A binder for this site on the minor tail protein from Caudoviricetes has to cover a helix that mixes acidic side chains with leucines, while also meeting the backbone hydrogen-bonding groups of a neighbouring strand. All structures and outcomes here are computed predictions rather than measurements, and real binding may differ.

Target sequence: MSDTRKLGTIVTETPVTIEDVNSSRLELKVGGKIIAVAEKDTWRDDGNWTVSPTAITYVNGFIVVSESEAEDALEDLGLLYMSLKRGEL

Starting nanobody: QVQLVESGGGLVQAGGSLRLSCAASGFTFSRNLMAWYRQAPGKQRELVAAIGKYIGTYYADFVKGRFTISRGNAKNTVYLQMNSLSVEDTAVYYCATATYTSSGGVVYYWGQGTQVTVSS

The two are predicted to dock like this:
């Protein structure tokens, strides 16, 4: 556990993971629950990925231009989701 | 070392405005999700607003157009513009960021906070 001194550092134990399901789909999971997905856009076939929050209704879906950016975007969504659960506790 | 230093709090009359600032250091500012939390006496700390590279901005339901989070063109600074303040907004406001651990957990960082007091 990180030190929770005057800076207020808190460490959660609930795992946040990004699962590479296949070459065109990534799943952001918290405690095994899917909270967002990223899917390769087959419509344009230009390497774009659509990031779709599935359990985060206050964030709209968006497009990124690579799998690497899709992973980064899912990481951001995971941090936002965990921040909301932390704040509501 | 992650360091977050809030400023801009104070006493303001209901209906008034304040602009909070947060100077950040010790991490890659432009990549990290940045957020404002608040904690009123006897209540749990709650998320007010967040800003991220990909997600854009997020606001808690109670904010509803009154507050605006932004990243500073002054570099490594995040702001919270608070308008139409009411007594219910009285709290200590904290600037925050979060990162993942190697085991997939989340570590939160925030500073000492800045007091906002809204009088009627």
């Amino acid at each position: 556990m990180s030190d929770t001194r005057k800076l207020g550092t808190i460490v959660t134990e609930t795992p946040v993971t990004i699962e590479d399901v296949n070459s065109s789909r990534l799943e952001l999971k918290v405690g095994g629950k899917i909270i967002a997905v990223a899917e390769k856009d087959t419509w344009r076939d230009d390497g774009n990925w659509t990031v779709s929050p599935t359990a985060i209704t206050y964030v709209n879906g968006f497009i990124v231009v690579s799998e690497s950016e899709a992973e980064d975007a899912l990481e951001d969504l995971g941090l936002l989701y965990m921040s909301l659960k932390r704040g509501e506790l | 070392q992650v360091q977050l230093v809030e400023s801009g709090g104070g006493l303001v009359q209901a209906g008034g405005s304040l602009r909070l600032s947060c100077a950040a250091s010790g991490f890659t500012f432009s990549r990290n999700l940045m957020a404002w939390y608040r904690q009123a006496p006897g209540k749990q700390r709650e998320l007010v607003a967040a800003i991220g590279k990909y997600i854009g901005t997020y606001y808690a339901d109670f904010v509803k157009g009154r507050f605006t989070i932004s990243r500073g063109n002054a570099k490594n600074t995040v702001y919270l513009q608070m308008n139409s303040l009411s007594v219910e907004d009285t709290a200590v406001y904290y600037c925050a960021t979060a990162t993942y651990t190697s085991s997939g957990g989340v570590v939160y960082y925030w500073g000492q906070g800045t007091q906002v007091t809204v009088s009627s």

The nanobody's CDR1 and CDR2 lie against the helix, and CDR3 reaches both helix and strand. Each mutant is made from, and compared with, the best design so far, called the reference.

The first mutant combines Tyr100→Glu, Gly104→Asp and Val107→Asn in CDR3. Tyr100 rests on target Val16, Glu75, Gly78 and Leu79, Gly104 pairs with the target backbone at Val16, and Val107 touches target Val11. Predicted binding deteriorates. Asn107 moves to target Thr9, and both acids only graze the surface, suggesting that lost packing and backbone pairing are costly.

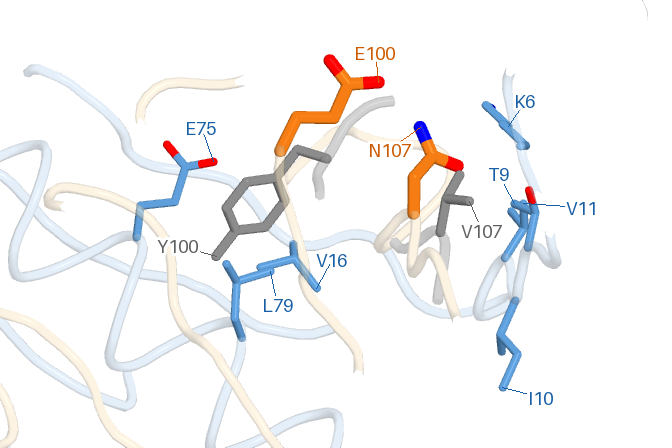
Tyr100→Glu and Val107→Asn, with old side chains gray, new ones orange and target residues, including Thr9, Val11 and Glu75, blue. Dashes in these pictures mark polar contacts in a single prediction; the text goes by what most predictions agree on, which may be fewer bonds.

Tyr54→His and Tyr100→Asn replace two rings, the first a CDR2 contact with target Phe62, Val64, Glu69, Asp72 and Ala73. The binder is expected to bind less tightly. Its placement is too uncertain for contacts to explain why.

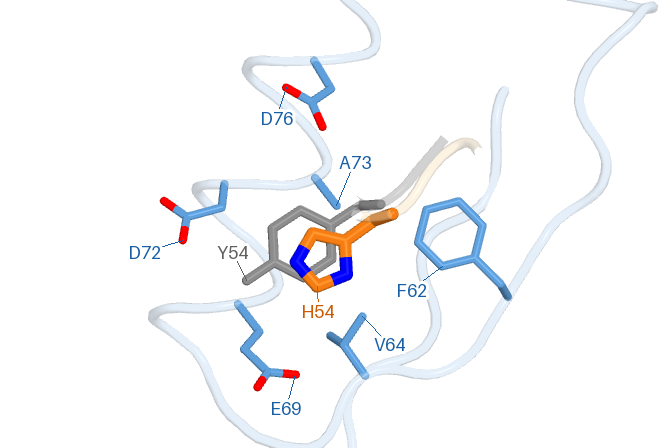
Tyr54→His beside target Phe62, Val64 and Asp72.

Thr99→Asn, Tyr100→Arg and Tyr109→Lys alter the ring on target Val16 and two CDR3 residues that skim target Leu79 and Thr9. In simulations, this mutant binds about as favorably as the reference and is not kept. Arg100 still touches target Val16 and hydrogen-bonds to its backbone, which may compensate for the ring.

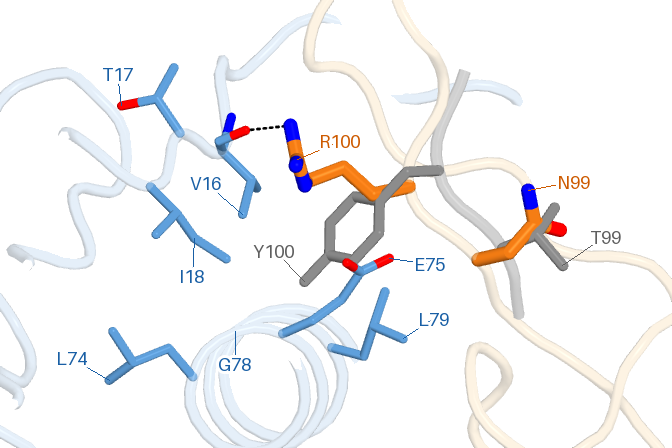
Tyr100→Arg and Thr99→Asn near target Val16, Glu75 and Leu79.

Lys53→Glu, Tyr100→Gly and Gly105→Ala remove that ring and alter light contacts with target Asp76 (from Lys53) and Thr12 and Thr14 (from Gly105). Together they confer diminished predicted binding. Gly100 offers only a backbone hydrogen bond to target Glu75, so missing side-chain packing is a plausible cause.

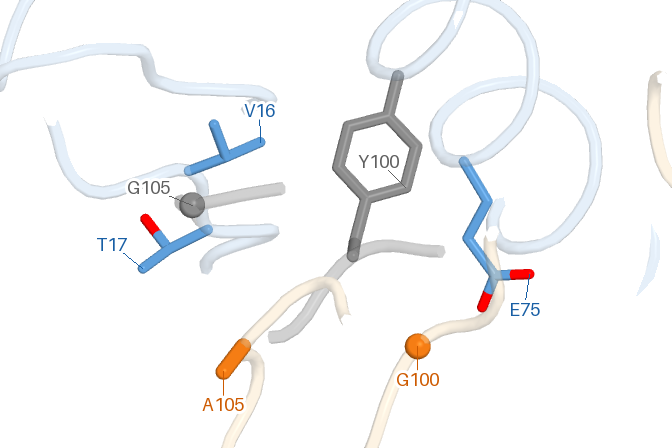
Tyr100→Gly and Gly105→Ala near target Val16, Thr17 and Glu75, with the old binder overlaid on the new pose.

Arg31→Glu and Leu33→Met in CDR1 accompany Tyr54→Thr and Tyr108→Phe. Arg31 forms salt bridges with target Asp72 and Glu75, and Leu33 touches target Leu79 and Leu80. Tyr108, in CDR3, spans target Ile10, Met82, Ser83 and Arg86. Computed binding is about steady, and the reference stays. Glu31 loses contact, but binder Lys53 now pairs with target Asp72, perhaps compensating. Phe108 preserves the ring's packing without the hydroxyl.

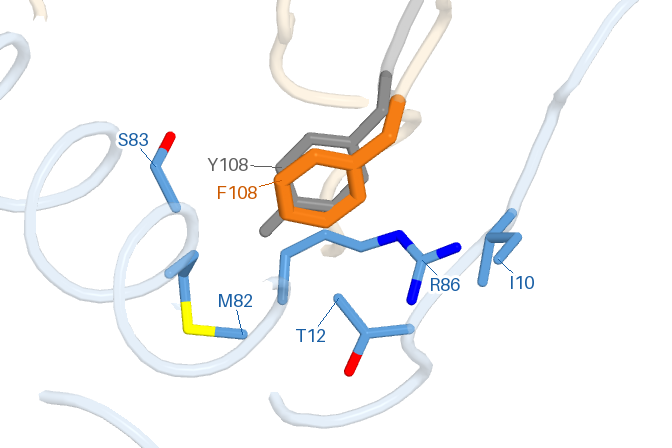
Tyr108→Phe among target Ile10, Met82, Ser83 and Arg86.

Tyr58→Asp comes with Tyr100→Phe and Val107→Thr. The binder's Tyr58, in CDR2, lies against the target's Tyr58, Leu80 and Leu84. Predicted binding deteriorates sharply. No reliable arrangement of the complex emerges, so a penalty for putting charge on this nonpolar patch is only a conjecture.

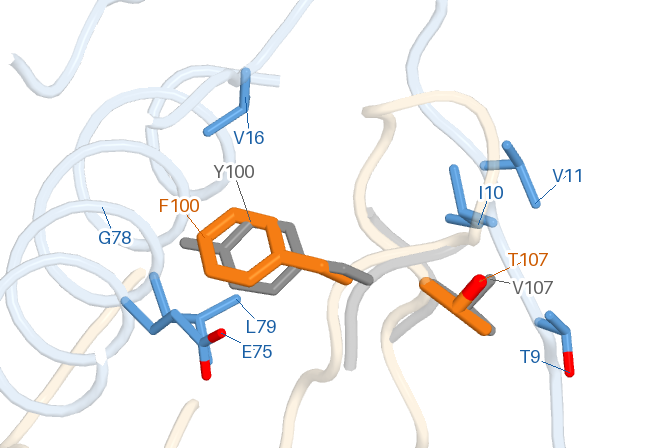
Tyr100→Phe and Val107→Thr near target Val11, Val16 and Leu79.

Gly52→Phe and Tyr54→Ile both lie in CDR2, where the glycine scarcely reaches target Asp76 and the tyrosine extends to target Phe62 and Val64. The binder is expected to bind more tightly, and both changes enter the reference. Phe52 covers target Asp76, Leu79 and Leu80, probably filling unused space. Ile54 sits on target Asp72 and Ala73, while the binder backbone at 54 and 55 hydrogen-bonds to target Asp76.

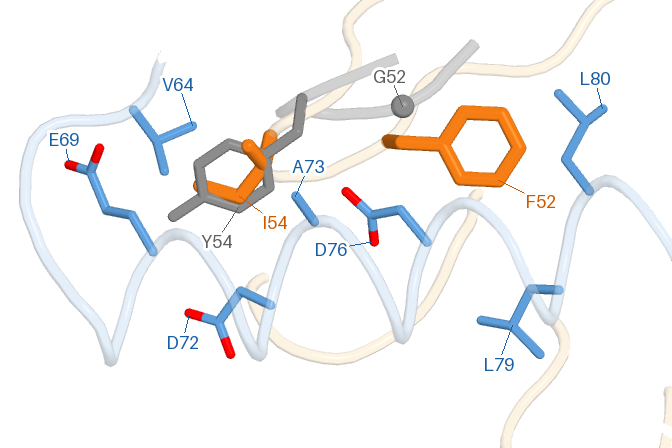
Tyr54→Ile and Gly52→Phe along target Asp72, Asp76, Leu79 and Leu80.

Arg31→Tyr, Ile54→Ala and Gly105→Gln affect, respectively, a salt bridge to target Glu75, packing on target Asp72 and Ala73, and a faint contact with target Thr12. The modelled complex is more favorable, and all three changes carry forward. Tyr31 has no lasting contact, and Ala54 retains its backbone bond. Gln105 meets target Val11 and bonds to the backbone of target Thr12, which may outweigh the losses.

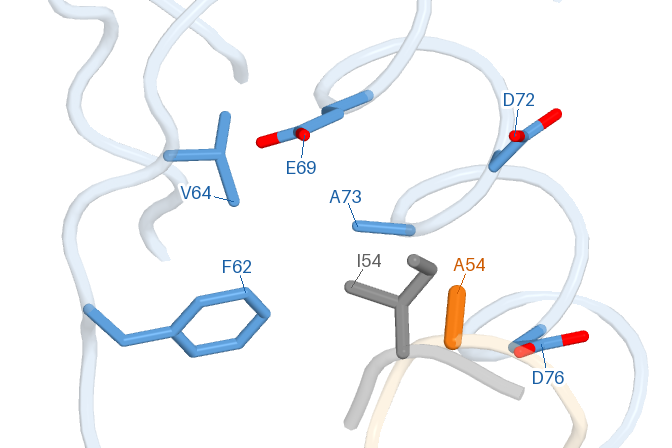
Ile54→Ala beside target Asp72, Ala73 and Asp76.

Ala98→Gly, Tyr100→Phe and Val106→Ile alter CDR3 around target Leu79. Ala98 brushes it, Tyr100 bonds to its backbone and that of target Glu75, and Val106 touches it while pairing with target Thr12. The changes confer diminished predicted binding. Ile106 keeps its contacts, but Phe100 loses both bonds and the packing on target Leu79. That loss or glycine's flexibility could contribute, though neither is isolated.

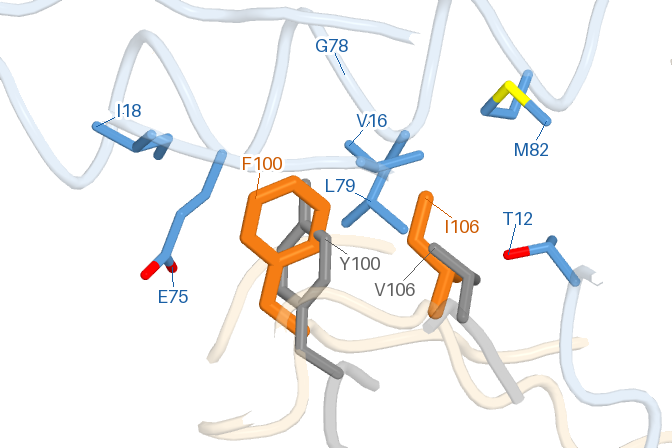
Val106→Ile and Tyr100→Phe near target Thr12, Val16 and Leu79.

Ile55→Val shortens a CDR2 side chain on target Phe62, Ala73, Asp76 and Leu77, while Tyr108→Asp replaces a residue bonded to target Ile10 and Ser83. Computed binding is far lower. Val55 holds the same contacts, whereas Asp108 only grazes target Thr9 and the binder shifts, making position 108 the likelier cause.

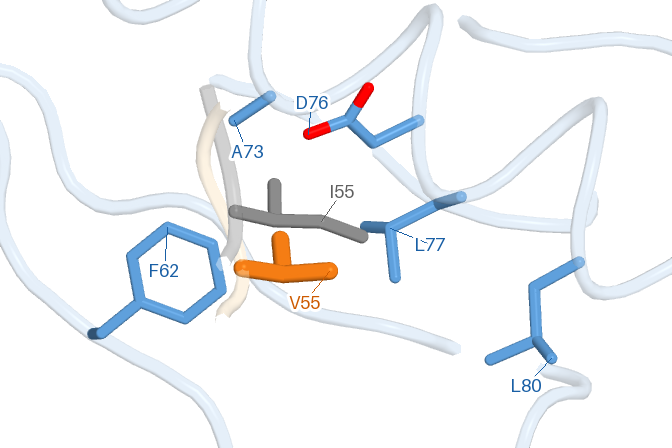
Ile55→Val among target Phe62, Ala73, Asp76 and Leu77.

Lys53→Gln, Tyr100→Trp, Ser103→Thr and Tyr108→Leu come together. Both tyrosines contact the helix, Lys53 bonds through its backbone to target Asp76, and Ser103 skims target Pro15. Predicted binding deteriorates greatly. Gln53 keeps its bond, Trp100 packs without hydrogen bonds, and Thr103 has no stable partner. Leu108 loses its hold on target Ile10 and Ser83, probably a substantial part of the cost.

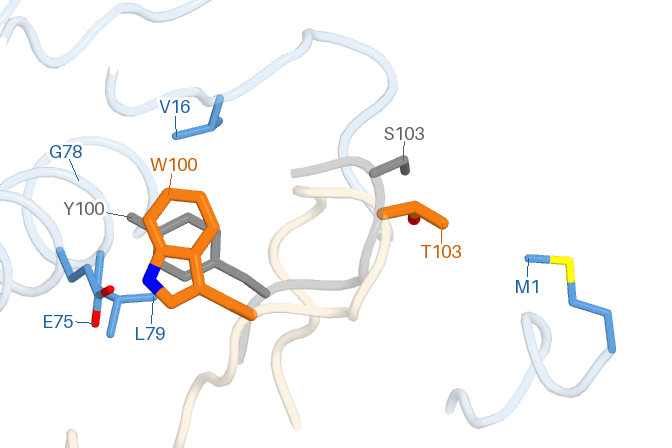
Tyr100→Trp and Ser103→Thr with target Val16, Glu75 and Leu79.

Asn32→Thr, Ala54→Tyr, Ile55→Lys and Tyr100→Val span all three loops. Asn32 and Tyr100 touch target Leu79, Ala54 touches target Asp72, and Ile55 lies by target Phe62 and Leu77. The binder is expected to bind much less tightly. Tyr54 reaches target Phe62 again, but Thr32 disengages, Val100 misses target Val16, and Lys55 leaves a largely nonpolar site that presumably disfavors charge.

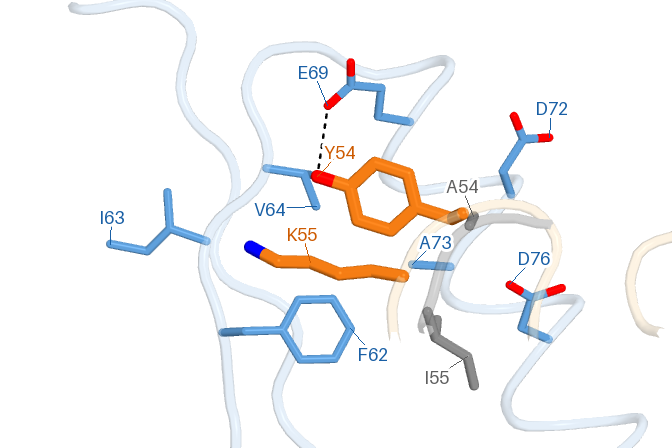
Ala54→Tyr and Ile55→Lys near target Phe62, Ile63 and Asp76.

Phe52→Ile, Tyr58→Trp and Tyr100→Phe exchange rings that cover the target's Leu79, Leu80 and Leu84. In simulations, this mutant binds far less favorably. Ile52 no longer reaches target Leu79 and Phe100 lacks the hydroxyl's bonds, although Trp58 gains contacts. The losses may matter, but do not readily explain so large a drop.

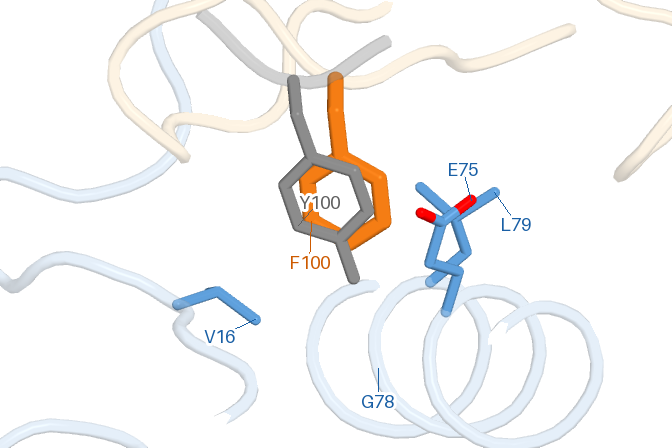
Tyr100→Phe beside target Val16, Glu75, Gly78 and Leu79.

Ala54→Tyr, Ala98→Gly and Tyr108→Leu replace residues at target Asp72, Leu79 and Ser83, respectively. Judged against the reference, they confer weaker predicted binding. Tyr54 maintains the backbone bond to target Asp76, but Leu108 again fails to pair with target Ile10, suggesting that leucine substitutes poorly for this flat ring.

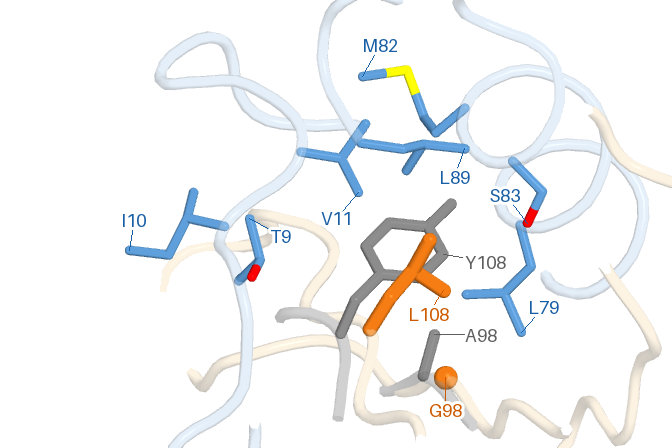
Tyr108→Leu and Ala98→Gly near target Ile10, Leu79 and Ser83.

Asn32→Phe, Val106→Asp and Val107→Leu alter two contacts with target Leu79 and, at 107, packing on target Thr9 and Val11. Modelled binding is lower. Asp106 gains a salt bridge to target Arg86 but stops pairing with target Thr12, and Phe32 and Leu107 make little contact. Valine favors an extended backbone, which may help this segment follow the target strand.

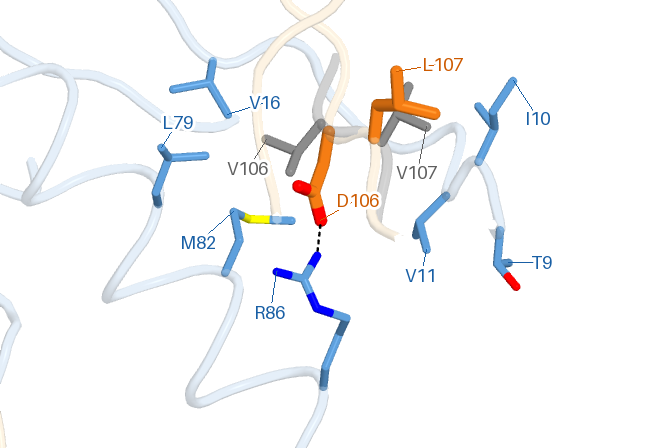
Val106→Asp and Val107→Leu near target Val11, Met82 and Arg86.

Leu33→Ile, Tyr100→Asp, Tyr108→His and Tyr109→Phe replace both CDR3 tyrosines on the helix, plus contacts with target Leu79 (from Leu33) and Thr9 (from Tyr109). Predicted binding deteriorates steeply. Ile33 stays in contact, Phe109 does not, and His108 touches target Ile10 without hydrogen bonds. Asp100 sits near target Glu75, where repulsion probably adds to the loss.

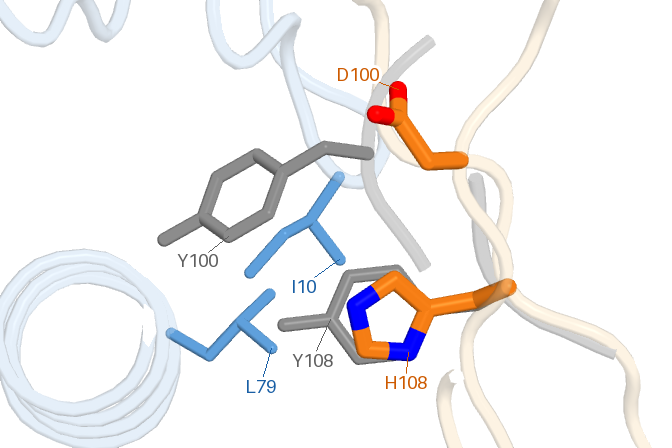
Tyr108→His and Tyr100→Asp near target Ile10 and Leu79, with the old binder overlaid on the new pose.

Leu33→Met, Lys53→Pro, Ala54→Ile and Tyr100→Leu all face the helix. Leu33 and Tyr100 touch target Leu79, and the other two bond through their backbones to target Asp76. The binder is expected to bind more tightly, and this mutant becomes the reference. Met33 and Pro53 make only light contact, Ile54 spreads over target Glu69, Asp72 and Ala73, and Leu100 covers target Val16 and Glu75 without hydrogen bonds. Broader packing and a loop stiffened by proline may account for the gain.

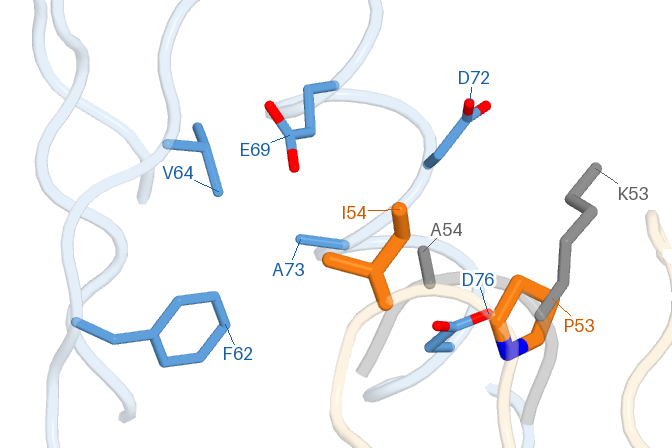
Ala54→Ile and Lys53→Pro beside target Glu69, Asp72, Ala73 and Asp76.

Ile54→Lys and Tyr109→His change that contact with target Glu69, Asp72 and Ala73 and a marginal one with target Gly8 and Thr9. The modelled complex is about as favorable as the reference, so neither is kept. Lys54 adds a salt bridge to target Glu69 and His109 bonds to target Thr9, gains perhaps offset by the cost of shedding water.

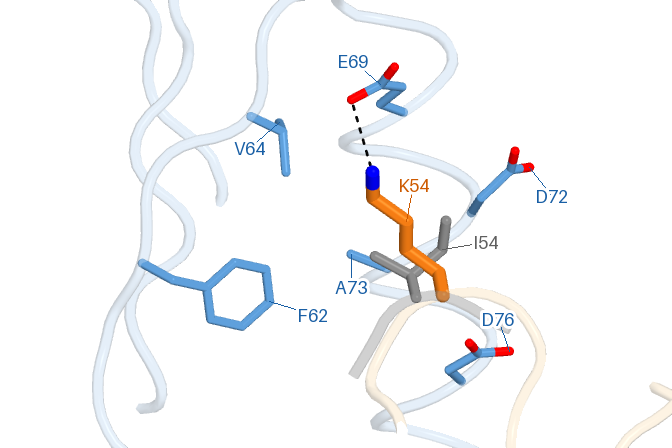
Ile54→Lys beside target Glu69, Asp72 and Ala73.

The best design overall carries Arg31→Tyr, Leu33→Met, Gly52→Phe, Lys53→Pro, Tyr54→Ile, Tyr100→Leu and Gly105→Gln. It is predicted to bind far better than the start, with a confidently modelled interface.

Final nanobody: QVQLVESGGGLVQAGGSLRLSCAASGFTFSYNMMAWYRQAPGKQRELVAAIFPIIGTYYADFVKGRFTISRGNAKNTVYLQMNSLSVEDTAVYYCATATLTSSGQVVYYWGQGTQVTVSS

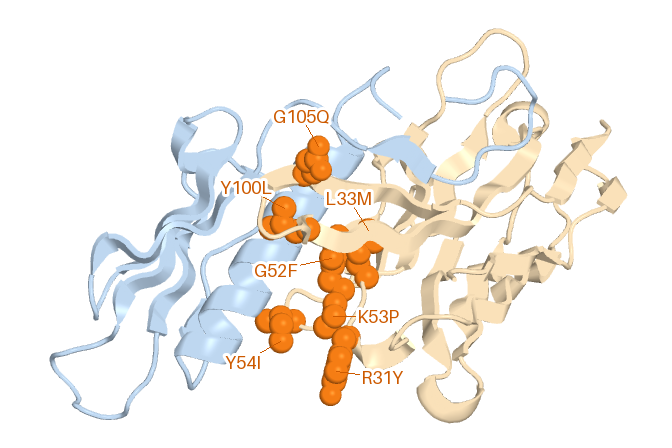
The whole final complex, with the target pale blue, the binder pale orange and side chains that differ from the start as orange spheres.

The predictions favor a binder that covers the helix with nonpolar side chains and meets target Asp76 with backbone hydrogen bonds, although grouped changes make each individual preference an inference. In CDR2, that means rings at 52 and 58 over the target's leucines and a branched aliphatic residue at 55. Position 54 is more permissive, accepting isoleucine, alanine or lysine. Framework Tyr37 and Leu47 hold target Ser83.

In CDR3, the predictions favor a side chain at 100 that reaches target Val16, such as leucine or tyrosine, valines at 106 and 107, and a six-membered aromatic ring at 108. Binder positions 104, 106, 108 and framework Trp110 should keep their backbone pairing with the target. The changes to avoid are those that accompany weaker predicted binding: acids at 58, 100, 104, 106 or 108, lysine at 55, small residues at 100, and leucine or histidine at 108. Phenylalanine and tryptophan at 100 also appear only in poorer mutants, and added salt bridges bring no clear predicted benefit despite the acidic helix.